Biochemist: The target is a MoaB/Mog domain-containing protein from Thermocladium. Where does our nanobody sit on it?

Structural biologist: Across helices, strands and the loops beside them. Every structure and binding outcome here is computed rather than measured.

Biochemist: The target sequence is: MFKPSHESPRVEPVFGILIISDSRFRQYLNEGNYGDESGSAAMELLHGVGRTYNPVLVPNNPDSIRGAIATLQSMGANVIITIGGTGVGKRDITVDVVGKLCDKRVDGFGEAFRRLSEAELGPHAFMSRACACVVGDSIIFCLPGSPGAVKLAINSLIKPVILHLLGELIR

The starting nanobody is: QVQLQESGGGLVQAGGSLRLSCAASGSIGEDDALGWYRQAPGKQRELVAVIQFNTPYIADSVKGRFTISRDNAKNTVYLQMDSLRPEDTAVYYCNALVQPYKPSAYWGQGTQVTVSS

Modelled complex:
């Protein structure tokens, strides 16, 4: 007896935003609060795409980054956007920490991001280690710290594909 | 909305100890940054100590004398203040950076610590 296949369940995006910044954390330590342009830009751009939590701030500390990712996953975030720590400096550890958690690399994201970034940055675009990784039931996008980089990644790469990508993760 | 209530302040002799407590009205999690700031008369408010993910960040002026800890089951952060000096006299404010919520920071009403010589 033939049965038509059920369509894949629609997977609603739930966005976590993780700001990884020694300078923002030092601002909090000095002032009891901090300013945030890139996380705010991400929230605004994701409006109407899915539920989006307000940003979590951590310094460049491996345990804090892992802890924040785990917390966001426990809250139901299936898309996590990290902001900061994608360069080649000693303190730029985000890609390395996420890389150790990574079940599957989505190399095409980083390639596309750098290609699009060349329009503004020229050859400096290759200095970013921006990437995407599947970790458990979540996709993690690691972005540079600038609002411009966040806007480029979300508008040109993440929003156009995120519903399809999440459906593929659970297939 | 988080409300913070400090306790444990008071008058103490130089060289003595006090333990401040700050109870939060809701659950606090590992990703929250919880801490203590102080303000002496006529001075700007300054960092004393903050803890996030069980990692303490302690101001140089009190390092070695003050310890911060948290008890998530009681929704409480503690400041253990040892070897107190007259210059530690200030109003001590509890602070929480509650994540991922907005507004991002909450302050307690403050508790007075007075260290007599």
């Amino acid at each position: 007896m033939f049965k038509p296949s059920h369509e894949s369940p629609r997977v609603e995006p739930v966005f976590g935003i993780l700001i990884i910044s020694d300078s923002r954390f030092r601002q909090y330590l000095n002032e009891g609060n901090y300013g945030d342009e890139s996380g705010s830009a991400a929230m605004e751009l994701l409006h109407g795409v899915g539920r989006t939590y307000n940003p979590v701030l951590v310094p460049n500390n491996p345990d804090s980054i892992r802890g924040a990712i785990a917390t966001l996953q426990s809250m139901g975030a299936n898309v996590i956007i990290t902001i900061g720590g994608t360069g080649v400096g000693k303190r730029d550890i985000t890609v390395d920490v996420v890389g150790k958690l990574c079940d599957k690399r989505v190399d095409g994201f980083g390639e596309a991001f750098r290609r699009l970034s060349e329009a503004e940055l020229g050859p400096h675009a290759f200095m970013s280690r921006a990437c995407a990784c599947v970790v458990g039931d979540s996709i993690i996008f690691c972005l540079p710290g600038s609002p411009g980089a966040v806007k480029l990644a979300i508008n040109s790469l993440i929003k156009p594909v995120i519903l399809h990508l999440l459906g593929e993760l659970i297939r | 909305q988080v409300q913070l209530q400090e306790s444990g302040g008071g008058l103490v002799q130089a060289g003595g100890s006090l333990r401040l407590s700050c109870a939060a009205s809701g659950s606090i999690g590992e990703d929250d940054a919880l801490g203590w700031y102080r303000q002496a008369p006529g001075k700007q408010r300054e960092l004393v100590a903050v803890i996030q993910f069980n990692t303490p960040y302690i101001a140089d002026s009190v390092k070695g004398r003050f310890t911060i800890s948290r008890d998530n089951a009681k929704n409480t952060v503690y400041l253990q203040m040892d070897s107190l000096r007259p210059e530690d006299t200030a109003v001590y404010y509890c602070n929480a950076l509650v994540q991922p919520y907005k507004p991002s920071a909450y302050w307690g009403q403050g508790t007075q610590v007075t260290v007599s010589s």

Both are numbered sequentially, without an antibody scheme. How does Y101L, in CDR3, stack up against the start?

Structural biologist: Ahead in predicted binding, so it becomes the current lead. Tyrosine and leucine both just graze target Asn54, leaving the gain unexplained.

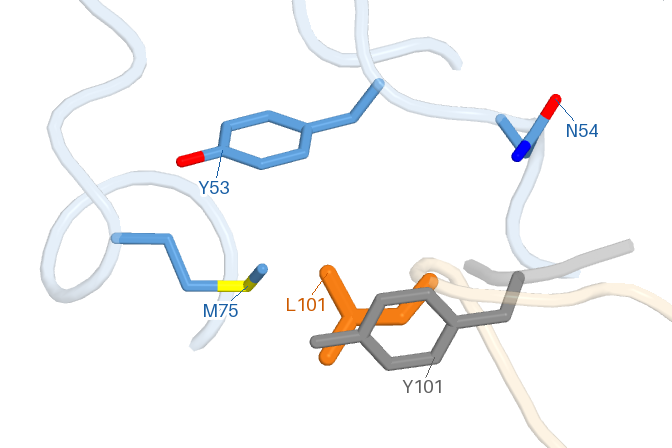
Y101L near target Tyr53, Asn54 and Met75, with the old side chain gray, the new orange and target residues blue. In every panel, a dashed line is a polar contact in that particular model; a bond that most other predictions lack is treated as absent in the text.

Biochemist: Which way does Y57F/K102R/P103L shift affinity?

Structural biologist: Sharply downward, the prediction says, with no reliable docking. In CDR2, Tyr57 lay against target Phe25 and Leu29, while CDR3's Lys102 and Pro103 made little contact. No single swap can be blamed.

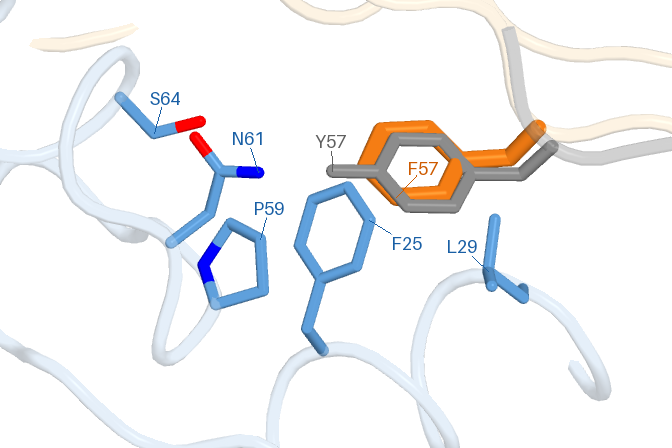
Y57F near target Phe25, Leu29 and Ser64.

Biochemist: Would D31R/N95Q/L101M hurt the binder's grip?

Structural biologist: Yes, badly, in the model. The binder shifts, with CDR1's Arg31 against target Val56 and Met101 brushing target Pro55. CDR3's Asn95 hydrogen-bonded to target Tyr28 and the Gly32 backbone; the longer glutamine keeps neither bond, though any of the swaps could be responsible.

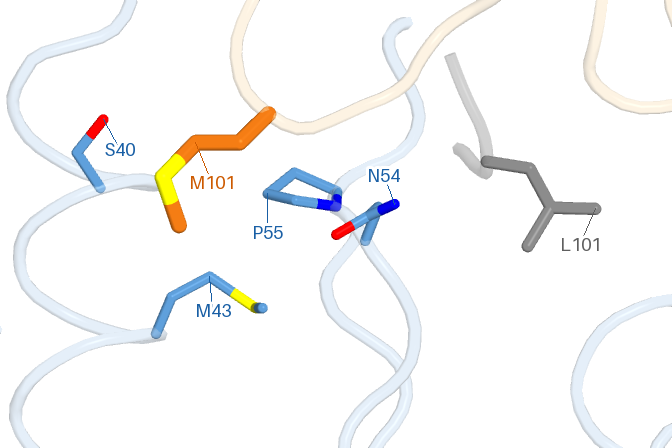
L101M near target Asn54 and Pro55, with the old binder overlaid on the new pose.

Biochemist: How does Q52F/Q99K/L101N compare with the current lead?

Structural biologist: Far behind in predicted binding, with no dependable pose. Gln52 in CDR2 and Gln99 in CDR3 both hydrogen-bonded to the backbone of target Leu57. Replacing both amides may remove an anchor, although position 101 changes too.

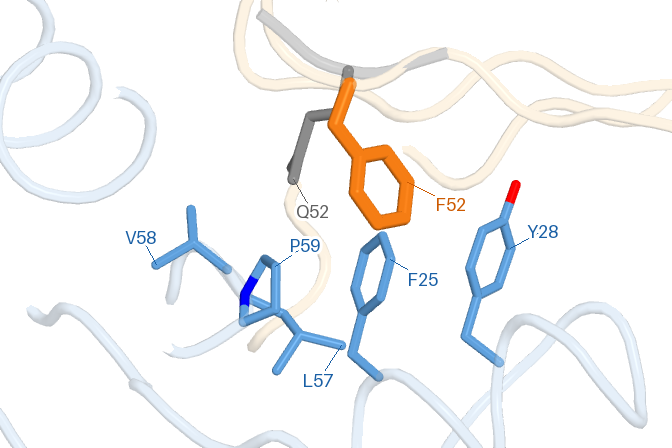
Q52F near target Phe25 and Leu57, overlaid on the earlier pose.

Biochemist: Where does V50W/L101M/P103Q take affinity?

Structural biologist: Predicted affinity falls steeply, and the placement is uncertain. CDR2's Val50 nestled against target Tyr28 and Leu29, where tryptophan may be too bulky, but the two CDR3 swaps could also matter.

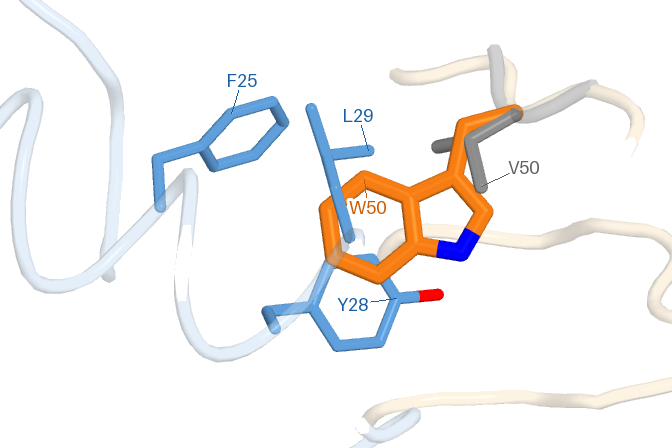
V50W near target Tyr28 and Leu29, overlaid on the earlier pose.

Biochemist: Would F53Y/Y57N/Q99N weaken the hold?

Structural biologist: Yes, greatly, by prediction; no convincing complex emerges. CDR2's Phe53 covered target Val58, Ser64, Gly67 and Ala68, a close surface where an added hydroxyl may not fit. The variant also removes Tyr57's ring and shortens Gln99, so the causes are entangled.

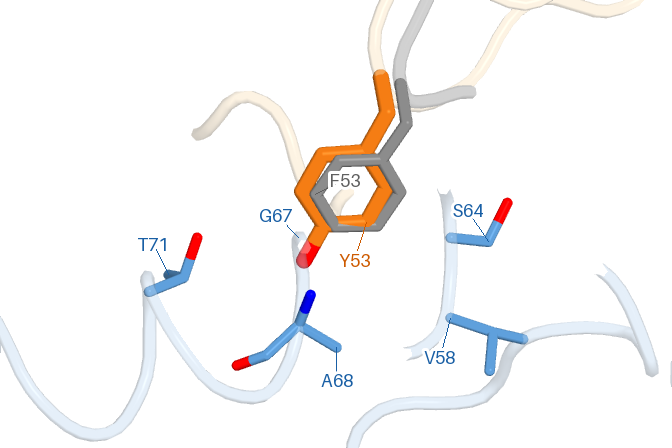
F53Y near target Val58, Ser64, Gly67 and Ala68, overlaid on the earlier pose.

Biochemist: How does P103S alone measure up?

Structural biologist: Well behind, as modelled. Pro103 had no lasting target contact. Serine skims target Tyr28 and Gly32 through Tyr34, while binder Val50 loses target Tyr28. Proline's rigid ring may have been holding CDR3 in shape.

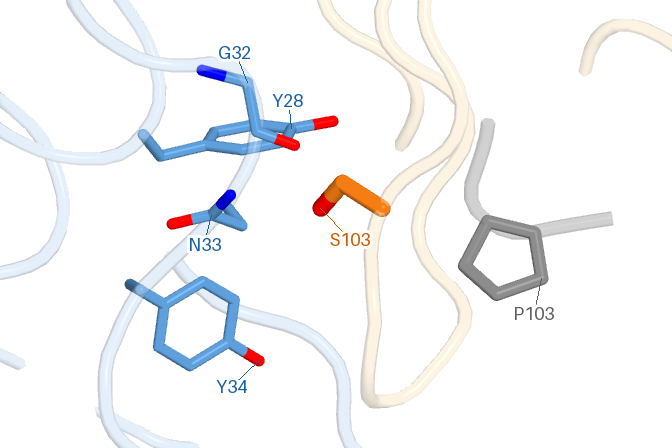
P103S near target Tyr28, Gly32, Asn33 and Tyr34, with the old binder overlaid on the new pose.

Biochemist: Which way does P100L, also in CDR3, move affinity?

Structural biologist: Upward in the prediction, and we keep it. Proline touched target Tyr53, Asn54 and Met75. Leucine reaches a hydrophobic patch of target Val56, Leu72 and Met75, and adds a backbone-to-backbone hydrogen bond with target Asn54. Unlike proline, it has a backbone NH to donate. Binder Tyr57 also gains a hydrogen bond to target Ser64. These gains apparently outweigh the bonds to target Tyr28 that binder Ala33 and Tyr37 lose.

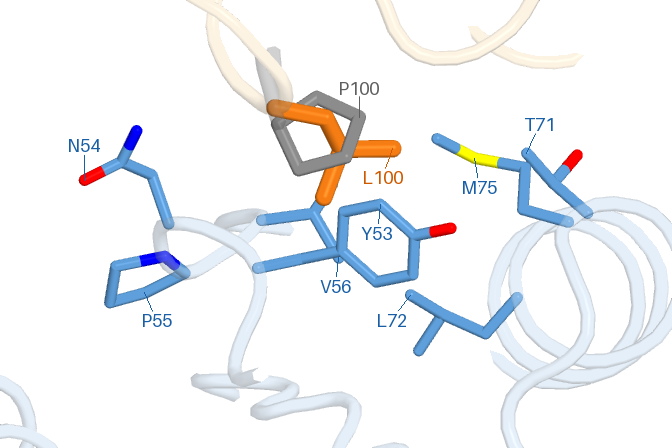
P100L near target Asn54, Val56, Leu72 and Met75.

Biochemist: Would Q99I loosen the grip?

Structural biologist: Yes, severely, according to the model, which cannot place it with confidence. Gln99 rested against target Tyr28, Val56 and Leu57 and hydrogen-bonded to the Leu57 backbone. Isoleucine's side chain cannot hydrogen-bond, which suggests that grease alone is insufficient here.

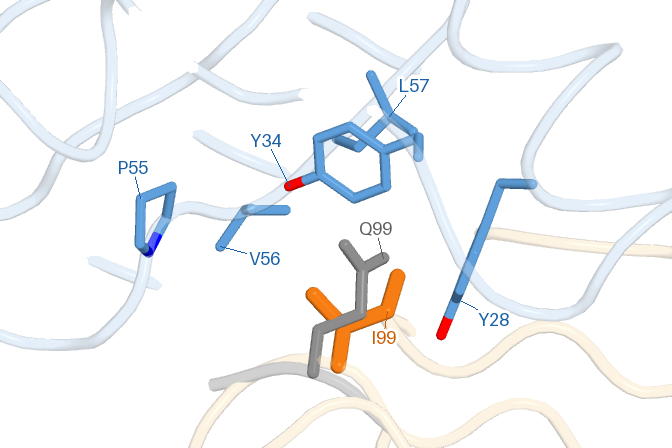
Q99I near target Tyr28, Val56 and Leu57.

Biochemist: How does Y57Q fare against the current lead?

Structural biologist: Far behind in computed binding. Tyrosine spanned target Phe25 and Pro59 and hydrogen-bonded to Ser64. Glutamine keeps only Phe25, so the ring and its hydroxyl probably suit this spot together.

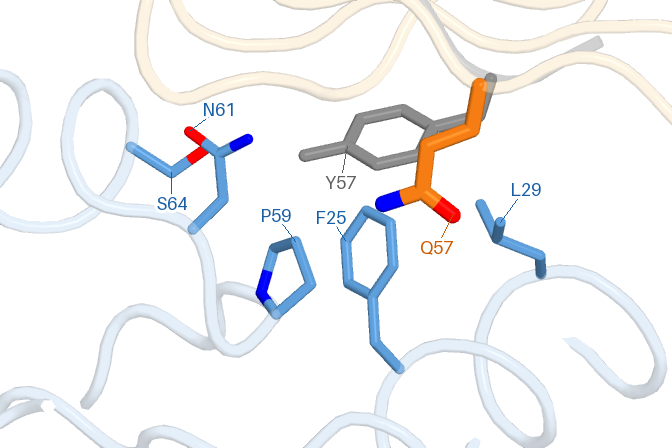
Y57Q near target Phe25, Pro59 and Ser64.

Biochemist: What does V50L/T55E/Q99L do to affinity?

Structural biologist: A large drop is expected, with no trustworthy pose. Val50 touched target Leu29, and CDR2's Thr55 skirted target Asn61, Asp63 and Ser64, where the aspartate might repel glutamate. Losing Gln99's amide echoes Q99I, but isn't isolated here.

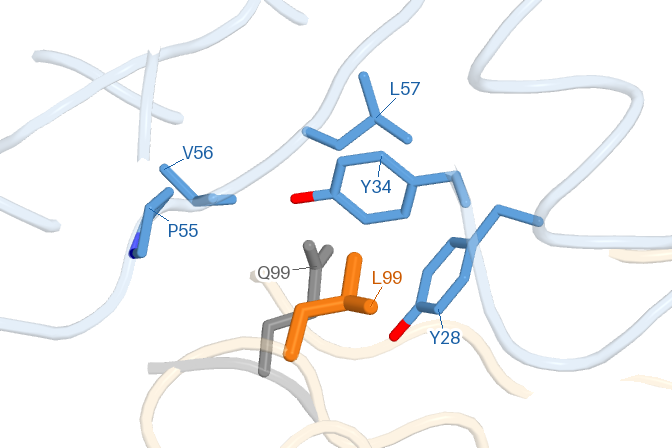
Q99L near target Tyr28, Val56 and Leu57, overlaid on the earlier pose.

Biochemist: Would L97K, in CDR3, hurt binding?

Structural biologist: No, it is predicted to help, and it joins the lead. Lysine lies against target Tyr28 and Leu29 just as leucine did, presumably using its hydrocarbon stem. Binder Asp31 gains contact with target Thr71, but the contacts don't clearly explain the improvement.

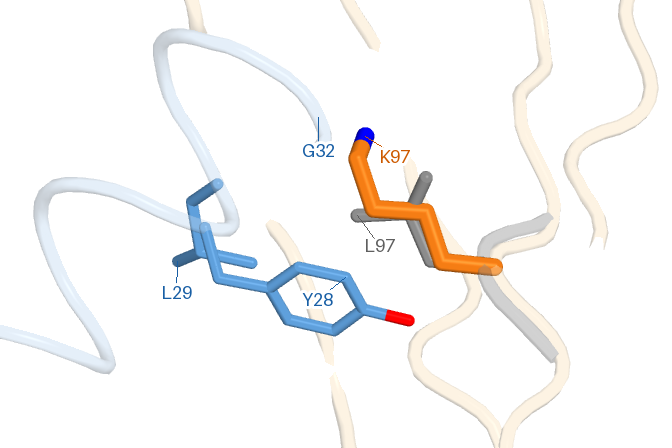
L97K near target Tyr28, Leu29 and Gly32.

Biochemist: How does L101V stack up?

Structural biologist: Roughly level in predicted binding, so leucine stays. Leu101 by now touches target Tyr53 and Met75. The shorter valine loses both but keeps the backbone hydrogen bond to target Asn54, suggesting that this packing adds little.

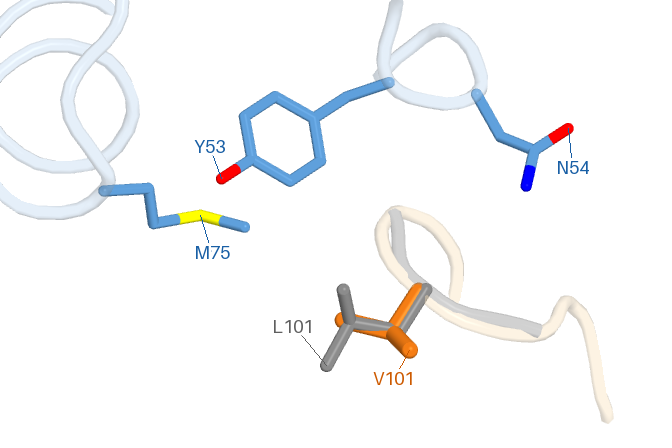
L101V near target Tyr53, Asn54 and Met75.

Biochemist: In which direction does L100D push affinity?

Structural biologist: Far downward, as computed. Aspartate hydrogen-bonds to target Asn54, but leucine's backbone bonds and its packing with target Val56, Leu72 and Met75 disappear, and contacts elsewhere rearrange. A charge probably suits that hydrophobic patch poorly.

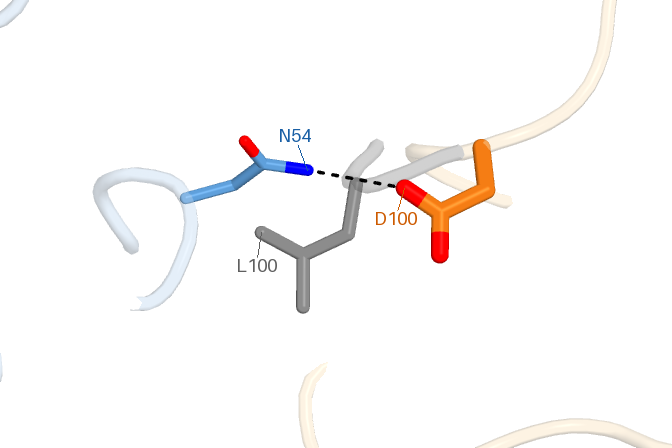
L100D near target Asn54, with the old binder overlaid on the new pose.

Biochemist: Would T55K cost any grip?

Structural biologist: No, predicted binding holds about steady, and the lead keeps threonine. Lysine settles against target Asn61, which threonine only brushed, but shows no salt bridge to nearby target Asp63.

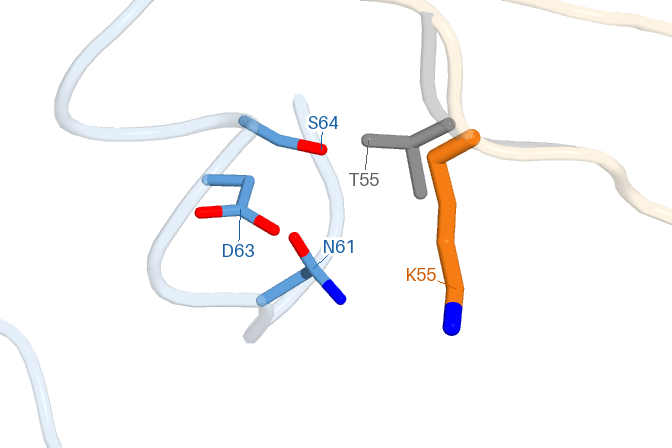
T55K near target Asn61, Asp63 and Ser64.

Biochemist: Where does K97Y stand against the current lead?

Structural biologist: Far behind, the model says. Tyrosine keeps lysine's contacts with target Tyr28 and Leu29 and adds Gly32, so lost contacts aren't the explanation. Perhaps a broad, stiff ring fits less comfortably than leucine or lysine.

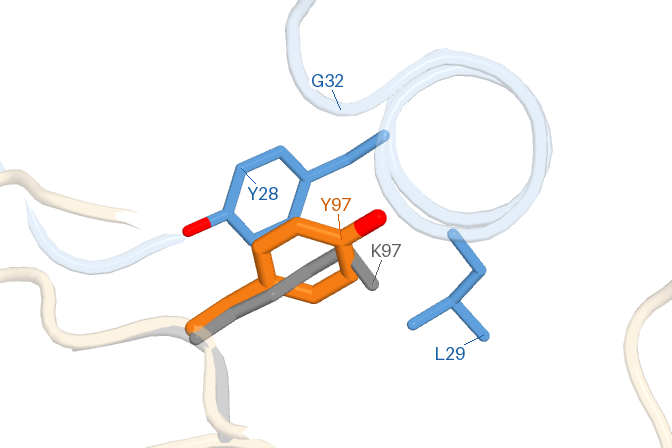
K97Y near target Tyr28, Leu29 and Gly32.

Biochemist: How does A33I/N54S/S104G shift affinity?

Structural biologist: Upward, by prediction, and all three swaps are kept. In CDR1, Ala33 scarcely reached target Leu29, whereas isoleucine meets target Phe25, Tyr28 and Leu29. Binder positions 54 in CDR2 and 104 in CDR3 make no stable contact before or after, and binder Gln52, Lys97 and Gln99 give up some packing. Filling that hydrophobic patch is a plausible cause, though no variant tests it alone.

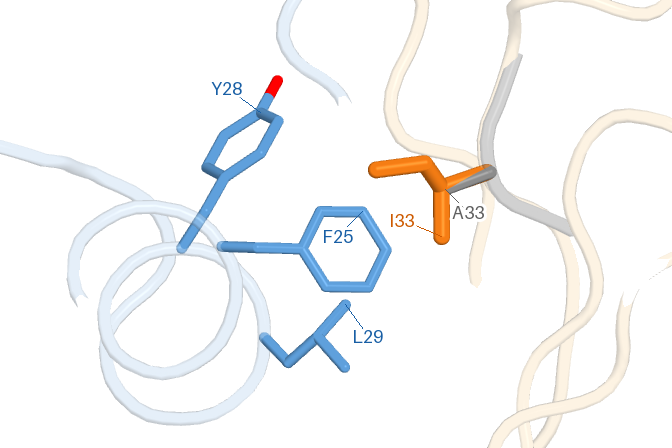
A33I near target Phe25, Tyr28 and Leu29.

Biochemist: Which design comes out best overall?

Structural biologist: That one, carrying A33I/N54S/L97K/P100L/Y101L/S104G. Its predicted binding is far better than the start's, and its interface is confidently modelled.

Its sequence is: QVQLQESGGGLVQAGGSLRLSCAASGSIGEDDILGWYRQAPGKQRELVAVIQFSTPYIADSVKGRFTISRDNAKNTVYLQMDSLRPEDTAVYYCNAKVQLLKPGAYWGQGTQVTVSS

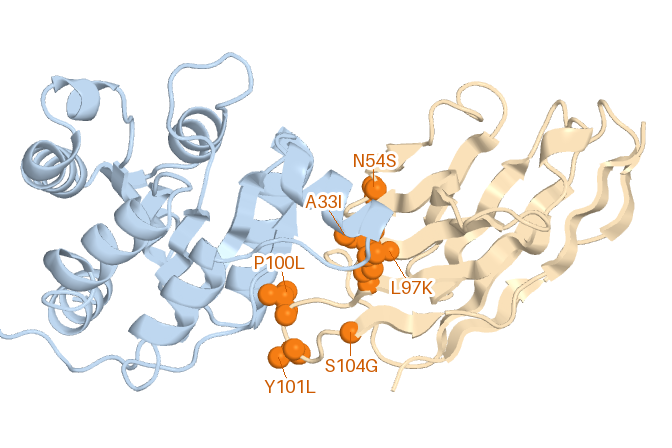
The final complex, with the target pale blue, the binder pale orange and side chains that differ from the start as orange spheres.

Biochemist: So what does this target want from a binder?

Structural biologist: The predictions favor covering two hydrophobic patches. Around target Phe25, Tyr28 and Leu29 sit the binder's Ile33, Val50, framework Tyr37 and Leu47, and Lys97, where leucine also serves. At target Val56 and Met75, they favor Leu100, whose backbone also bonds to target Asn54.

Between the patches, binder Gln52 and Gln99 hydrogen-bond to the backbone of target Leu57. Binder Tyr57 supplies a ring for target Phe25 and Pro59 and a hydroxyl for Ser64, while binder Phe53 covers the helix around target Gly67. The evidence for Gln99 and Tyr57 is firmer, since each was swapped alone.

Binder position 55 tolerates threonine or lysine, and 101 leucine or valine. The predictions argue against aspartate at 100, tyrosine at 97, dropping the amide at 99 or the ring at 57, and replacing Pro103, however little it seems to touch.